Scientist: The target is a DNA-binding protein, with this sequence: MIDAKQAACALRLPLYWFGDPKMRAKHRIPHYLLGGLVRFRMNELSTWAANSSAAGDSDAEPQESEGASHDGL

The starting antibody Fv, numbered sequentially along each chain, is: VH: EVKLEESGAELVRPGASVTLSCAASGYTFTSYAIHWVKQPPVGGLEWIGTLFPLVGLTAYNQNFKGRATLTADKSSSTAYMELRSLTSEDSAVYYCTRDIDPSDDDGNYYGMEYWGQGTSVTVSS VL: DIQMTQSPSSLSASLGGKVTITCQSSQDVHKYLGWYQHKPGKGPRLLIHYASKLQPDIPSRFSGSGSGRDYSFSISNLEPEDTATYYCLQEAGSYYTFGAGTKLELK

Predicted complex (target, then binder):
Amino acid sequence: MIDAKQAACALRLPLYWFGDPKMRAKHRIPHYLLGGLVRFRMNELSTWAANSSAAGDSDAEPQESEGASHDGL
Amino acid sequence: EVKLEESGAELVRPGASVTLSCAASGYTFTSYAIHWVKQPPVGGLEWIGTLFPLVGLTAYNQNFKGRATLTADKSSSTAYMELRSLTSEDSAVYYCTRDIDPSDDDGNYYGMEYWGQGTSVTVSS
Amino acid sequence: DIQMTQSPSSLSASLGGKVTITCQSSQDVHKYLGWYQHKPGKGPRLLIHYASKLQPDIPSRFSGSGSGRDYSFSISNLEPEDTATYYCLQEAGSYYTFGAGTKLELK
Repeated sequence: MIDAKQAACALRLPLYWFGDPKMRAKHRIPHYLLGGLVRFRMNELSTWAANSSAAGDSDAEPQESEGASHDGL
Repeated sequence: EVKLEESGAELVRPGASVTLSCAASGYTFTSYAIHWVKQPPVGGLEWIGTLFPLVGLTAYNQNFKGRATLTADKSSSTAYMELRSLTSEDSAVYYCTRDIDPSDDDGNYYGMEYWGQGTSVTVSS
Repeated sequence: DIQMTQSPSSLSASLGGKVTITCQSSQDVHKYLGWYQHKPGKGPRLLIHYASKLQPDIPSRFSGSGSGRDYSFSISNLEPEDTATYYCLQEAGSYYTFGAGTKLELK
């Protein structure tokens, strides 16, 4: 799992999108809350980016079925 | 004790490249980002880029994109910055700095907490 | 790119006094702003992160506040060791930007 800085760097998106809970909720960014820490899975972020306007032109990128997490509190 | 030891002063010619090193000790090297910051002789600080040593992710200031390359050697806990196509405007002190602990509450803990002593680069012409 | 306007560029103050330095960003930085002290011959020192959170071992006479685009940094009960250049840094966007710096001298 990666933190908000790594997520922002990898996706070339603003850091506050991943660090701010309101922005995570607004953009429906998949994430995990672990004892007050926010963490992300790179494969879930890649799928999210492919399916959102933030990533631009996503193709029919299926989340490839299972293994997908379910609850991004 | 967290310590960042930077390489020694460099005197280089215009158009050349330089590689600066930043040897880290006193903490788990792969657990923290390393930033590089420029201090020109006149003016303030400028962020160059950030390296996440565990996976090799990098981000660069647009002003240095294509001229700067950030790398790390995990076995020696050393970060490197290569700066290419040097001009007199690149004459400056260059700092490496370790990111603040990202494990603080709500993930809103941001900053450059530990700093090296700086490396002076002089581009002669 | 997020631009930072730091004011003033320099100031002079008396021991025991108080000074305030401001940074204004070109867009909302969501409190992703830190304050740094820089003395000659040393690397900068992080004083405050997330606009107002004091780093461990930094005296409470240092303070920060603000939100949105407008941030302030203050030092009260000024001591001789406070002679330095002070910078704000925003880390909200994809790129990080320092303010131009404020040189503080004690008289």

Colleague: All structures and binding changes here are computed, not measured.

Scientist: Would H:D106Y/L:S94P, with H: marking the heavy chain and L: the light, tighten or loosen the grip on the target?

Colleague: Tighten it, the prediction says, so this becomes the running best. H:D106 has no steady contact, whereas tyrosine lies against target P21. L:P94 trades serine's hydrogen bond to the L13 backbone for packing on R12 and L13. The added nonpolar contact may outweigh that loss and L:Y32's lost bonds to G19 and D20, though neither edit can be credited alone.

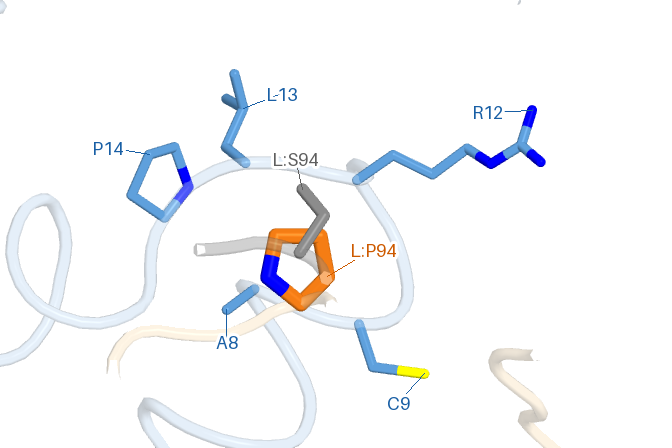
L:S94P near target R12 and L13, with the old binder laid onto the new pose, the old side chain gray, the new orange and target residues blue. Throughout, dashed lines are the polar contacts of just the one model drawn; some don't hold up in repeat predictions, and the text doesn't count them.

Scientist: With H:F52W/H:L57R, would the complex be more or less stable?

Colleague: Far less stable, as modelled. In CDR-H2, H:F52 rests on target K5, Q6 and C9, and H:L57 on Q6 and A10. The variant has no reliable pose, so I can only suspect that extra bulk or charge suits this helical patch poorly.

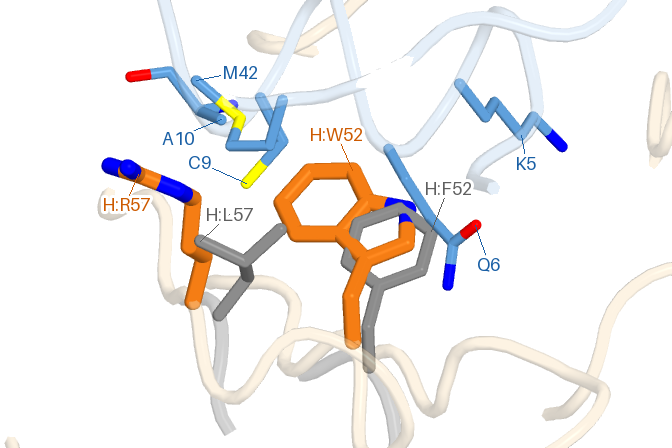
H:F52W/H:L57R laid onto the earlier pose, near target K5, Q6, C9 and A10.

Scientist: Is the L:G93S/L:P94L version a better binder than the running best?

Colleague: No, it's predicted to be poorer. L:G93 grazes target L13, P14 and L15 beside the proline's contacts, and the variant cannot be placed with confidence. Glycine and proline may give CDR-L3 a shape their replacements don't.

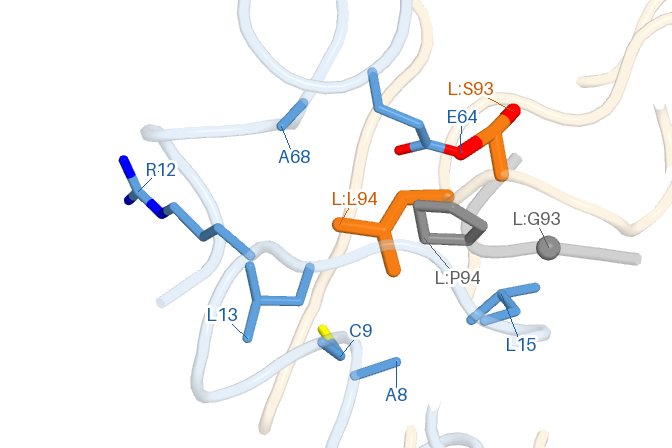
L:G93S/L:P94L near target R12, L13 and L15.

Scientist: Does H:Y109D favour binding or disfavour it?

Colleague: Neither, it seems from the prediction, and tyrosine stays. It packs on target K5 and hydrogen-bonds with A4 and K5, while aspartate makes no lasting contact. The contacts don't explain why that costs so little.

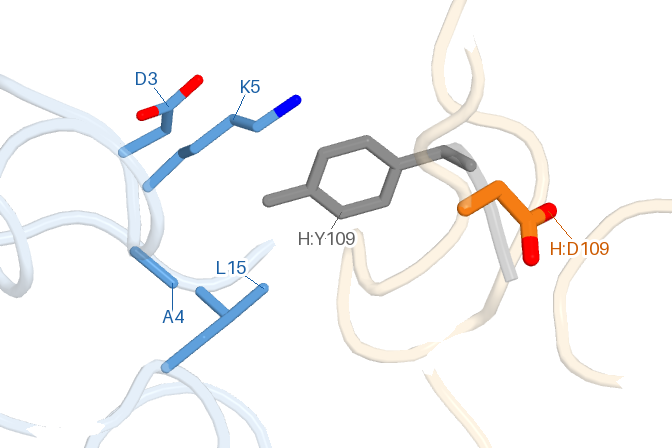
H:Y109D near target A4 and K5.

Scientist: Is H:Y109K/L:Y32F likely to gain or lose affinity?

Colleague: It's expected to lose affinity. Lysine also gives up the tyrosine's contacts, although L:F32 keeps the packing on target L15 and Y16 and adds G19, and L:E91 gains a salt bridge to K5. Since aspartate is tolerated at H:109, positive charge near K5 may be the trouble, or else L:Y32's missing hydroxyl.

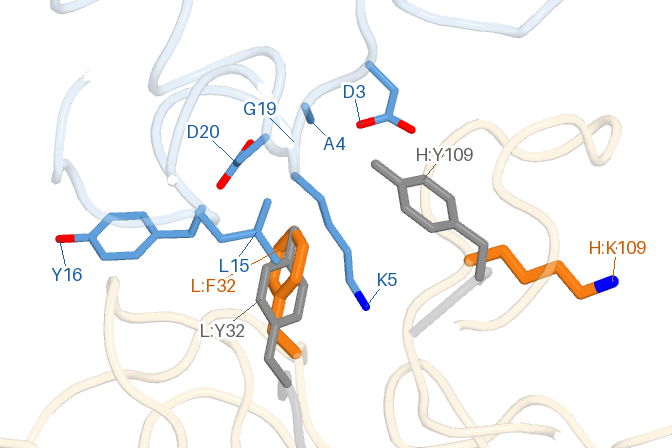
H:Y109K/L:Y32F near target K5, L15, Y16 and G19.

Scientist: Would H:P102D tighten or loosen the grip?

Colleague: It's predicted to tighten it, and is carried forward. Proline has no steady contact, while aspartate just reaches target K5. The pose shifts: H:N108 settles on A4 and H:Y110 bonds to the K5 backbone, though H:Y109 stops packing on K5. A freer CDR-H3 and an acid near lysine could both help.

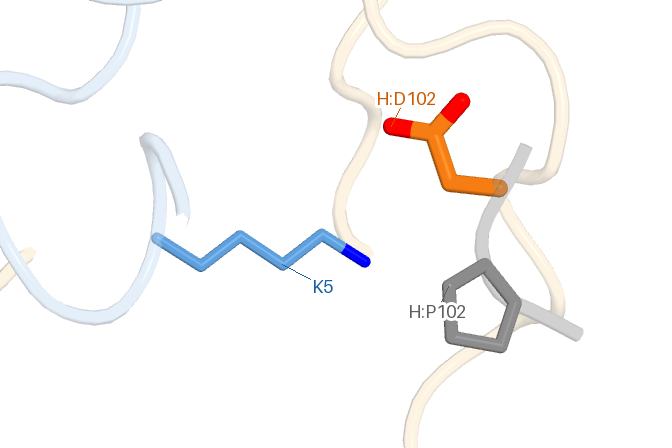
H:P102D near target K5.

Scientist: If H:D105S/H:Y110T went in, would the complex be more or less stable?

Colleague: More stable in the prediction, giving a new running best. Yet serine loses aspartate's slight contact with target G36, and threonine only brushes K5 and L15, where tyrosine packs and makes a hydrogen bond. The contacts don't account for the gain.

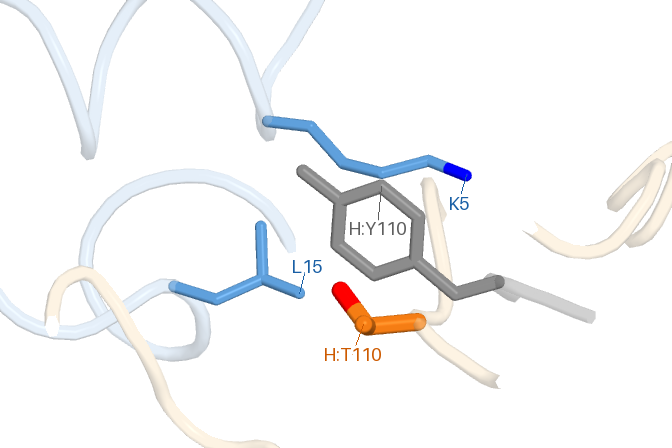
H:Y110T near target K5 and L15.

Scientist: Does H:L57I/H:A59T make a better binder?

Colleague: No, a poorer one, as computed. Isoleucine adds target C9 to leucine's Q6 and A10, and threonine presses on C9, which alanine only skims. The pose moves, so these beta-branched side chains may crowd the helix despite touching more of it.

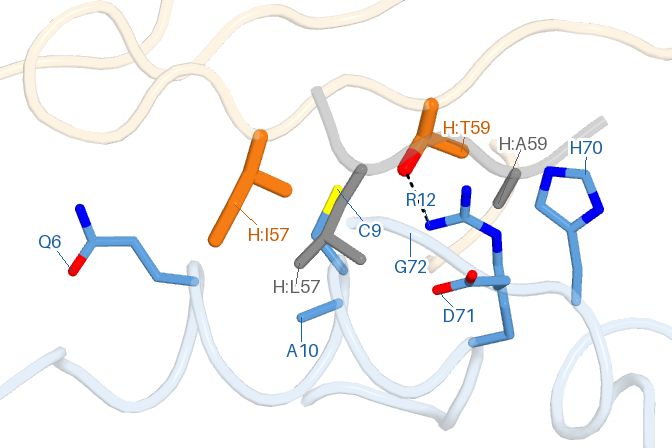
H:L57I/H:A59T near target Q6, C9, A10 and R12.

Scientist: Does H:L57I/H:T110G favour binding or disfavour it?

Colleague: The prediction disfavours it. Isoleucine again adds C9 and the pose again shifts, while glycine, like threonine, only brushes K5 and L15. The shared isoleucine is the natural suspect, but it isn't tested alone.

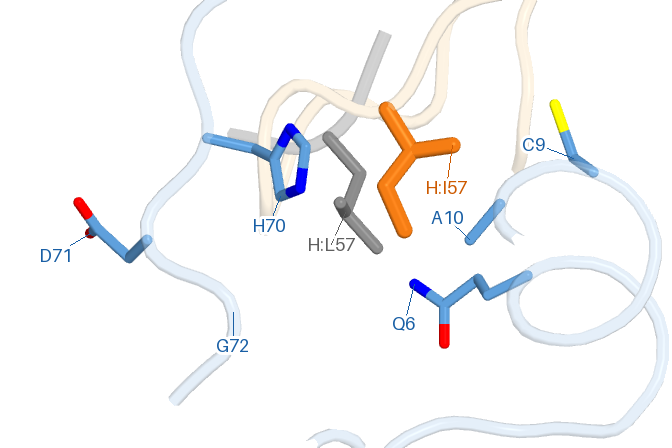
H:L57I near target Q6, C9 and A10.

Scientist: Would H:F52N/H:L54N gain or lose affinity?

Colleague: A large loss is predicted. H:N54 hydrogen-bonds to target Q6, where leucine has no steady contact. But H:N52 leaves K5 and only skims Q6 and C9, and H:L57 slips off Q6 as the pose moves. Here the new bond apparently cannot replace the aromatic packing.

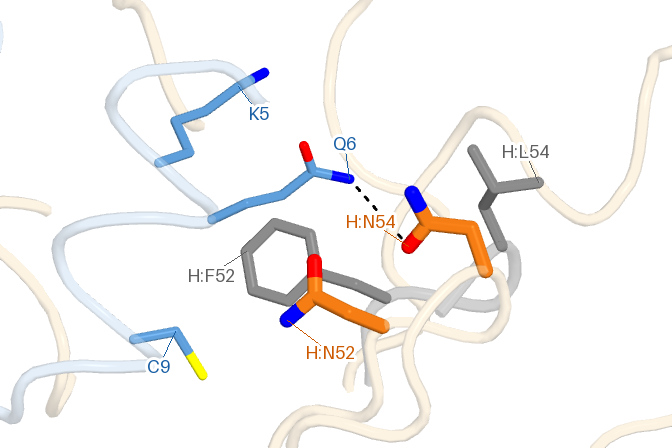
H:F52N/H:L54N near target K5, Q6 and C9.

Scientist: Would H:I100G/H:S103Y tighten or loosen the grip?

Colleague: Tighten it, as modelled, and both edits are kept. Glycine drops isoleucine's faint contact with target K5, and tyrosine, unlike serine, just reaches L37. More telling is the shifted pose: H:D102 switches its salt bridge from K5 to R39, and H:S105 forms backbone hydrogen bonds with R24 and G36. H:Y109 loses a bond to K5 and L:A92 its packing on Y16, but CDR-H3 seems to profit from reaching the target's strands.

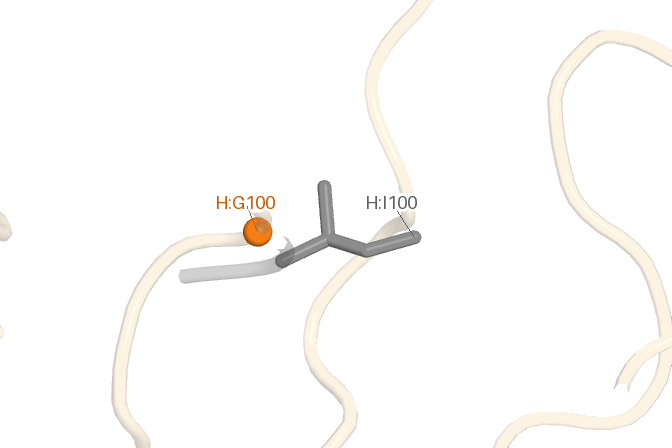
H:I100G, with the old binder laid onto the new pose and no target residue near enough to draw.

Scientist: With L:S52D/L:E91L, would the complex be more or less stable?

Colleague: Much less stable, by the prediction. L:52 makes no steady contact either way, and both residues at L:91 just graze target L15. Elsewhere H:Y109 leaves D3 and L:P94 trades C9 for L13, while H:L57 gains C9. That hardly explains so large a drop.

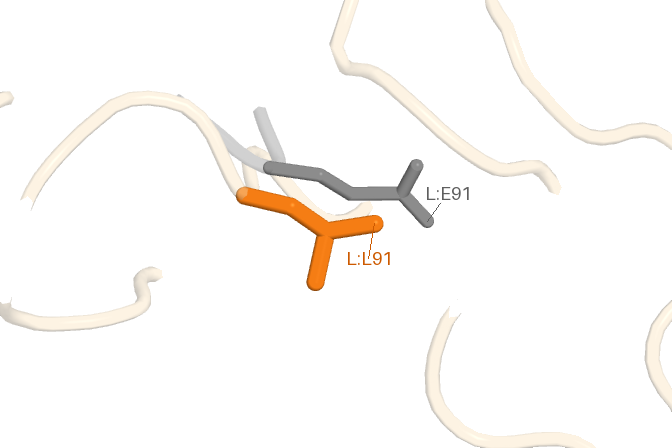
L:E91L, with no target residue near enough to draw.

Scientist: Is L:E91L alone better than the running best?

Colleague: No, it's predicted to be far poorer, so this edit suffices for a large loss. The slight L15 contact remains, but H:T58 loses its bond to target R12, H:S105 its packing on L37, and H:Y109 its packing on D3. The glutamate may support the neighbouring loops or offset the charge of K5.

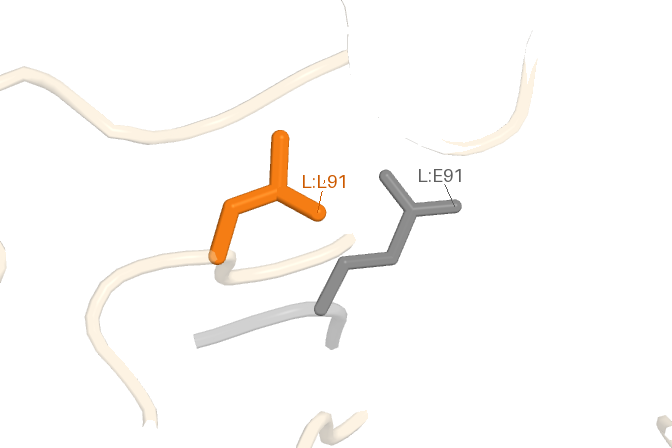
L:E91L as a single edit, with no target residue close enough to show.

Scientist: On the current running best, does H:F52N/H:L54N favour binding or disfavour it?

Colleague: Neither, the prediction suggests, so it isn't adopted. As before, the pose shifts, the ring's packing is lost and H:N54 bonds to Q6. Similar contacts now give a different outcome, perhaps because the extended CDR-H3 contacts share the load.

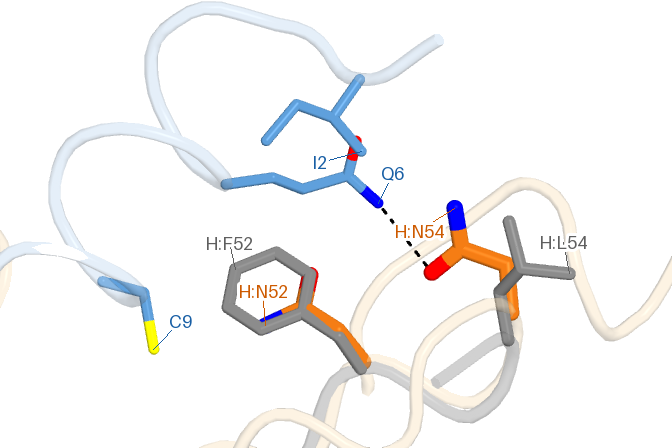
H:F52N/H:L54N near target Q6 and C9, with the old binder laid onto the new pose.

Scientist: Is H:F52N/H:A59T likely to gain or lose affinity?

Colleague: It's predicted to lose a great deal. H:N52 holds only Q6, and H:T59 scarcely meets C9. In the shifted pose, H:T58 loses its bond to R12 and L:P94 comes off C9, so nothing seems to replace the ring.

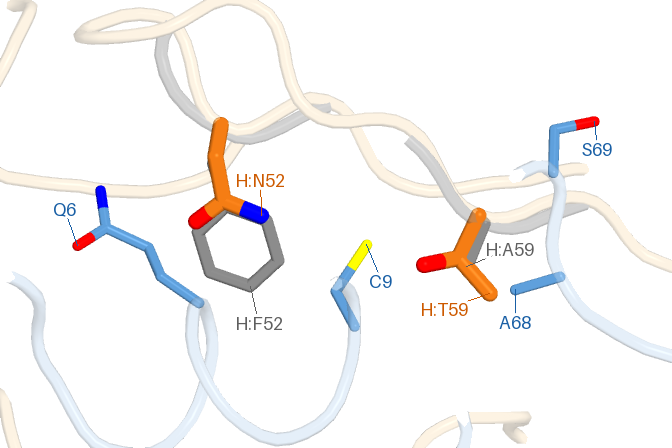
H:F52N/H:A59T near target Q6 and C9, with the old binder laid onto the new pose.

Scientist: Would H:F52N by itself tighten or loosen the grip?

Colleague: Loosen it sharply, as computed. The pose moves, and packing on K5, Q6 and C9 dwindles to a brush with Q6. So the ring still matters, and H:N54 probably compensates for its loss when paired with H:N52 on this background.

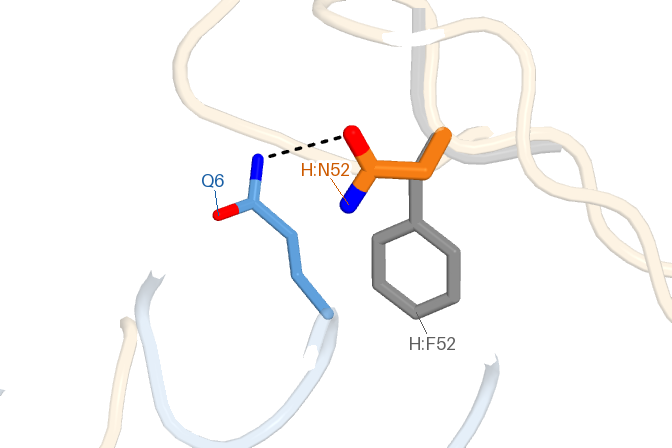
H:F52N near target Q6, with the old binder laid onto the new pose.

Scientist: With H:D104K/H:S105L, would the complex be more or less stable?

Colleague: Far less stable, in the prediction. H:D104 lightly touches target G36, L37 and V38, while H:S105 bonds to R24 and G36 and packs on L37. Neither replacement keeps a steady contact, and H:Y109 leaves D3 as the pose shifts. Lysine may be repelled by the target's arginines, or leucine may be too bulky.

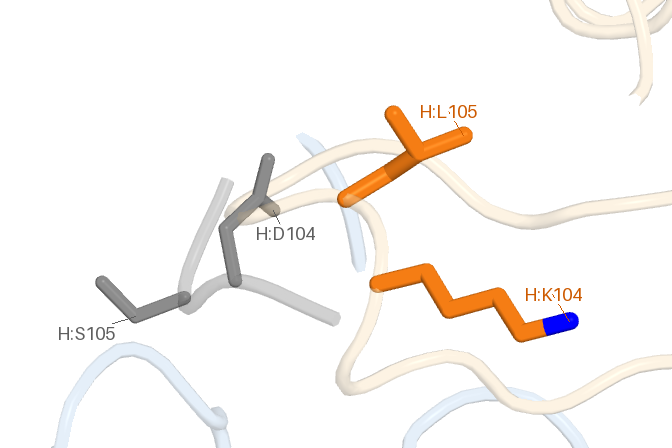
H:D104K/H:S105L, with the old binder laid onto the new pose and no target residue near enough to draw.

Scientist: Which design is best overall?

Colleague: The one carrying H:I100G/H:P102D/H:S103Y/H:D105S/H:D106Y/H:Y110T/L:S94P. It is predicted to bind far better than the start, with moderate confidence in its interface.

Its sequence is: VH: EVKLEESGAELVRPGASVTLSCAASGYTFTSYAIHWVKQPPVGGLEWIGTLFPLVGLTAYNQNFKGRATLTADKSSSTAYMELRSLTSEDSAVYYCTRDGDDYDSYGNYTGMEYWGQGTSVTVSS VL: DIQMTQSPSSLSASLGGKVTITCQSSQDVHKYLGWYQHKPGKGPRLLIHYASKLQPDIPSRFSGSGSGRDYSFSISNLEPEDTATYYCLQEAGPYYTFGAGTKLELK

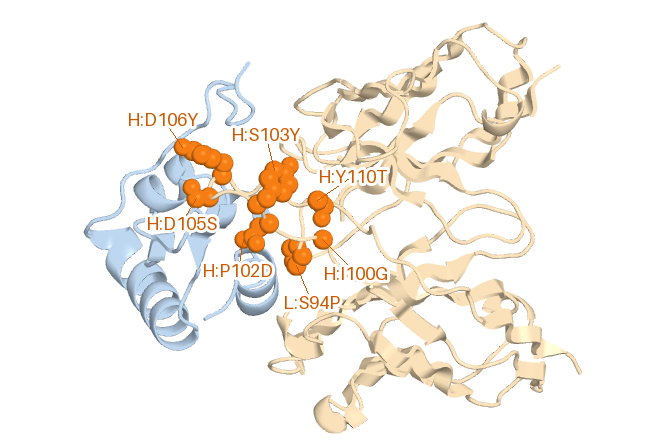
The final complex, with the target pale blue, the binder pale orange and changed side chains as orange spheres.

Scientist: What does this target want from a binder?

Colleague: The predictions favour nonpolar cover on the helix from K5 to A10, through phenylalanine at H:52 and leucine at H:57, with H:D99 pairing with K5. Target L15 and Y16 take packing from L:Y32, with L:H30 also on Y16, and L:P94 lies on C9 and R12. In CDR-H3, they favour glycine at H:100, an acid at H:102 for R39, a small serine at H:105 by R24 and G36, and tyrosine at H:106 against P21, though most of these arrive in pairs. H:Y109 makes many contacts but tolerates aspartate.

They argue against replacing L:E91 with leucine or giving up the H:F52 ring without compensation. Less certainly, because the edits are paired, they disfavour added positive charge at H:57, H:104 or H:109, beta-branching at H:57 or H:59, and disturbing L:G93 and L:P94.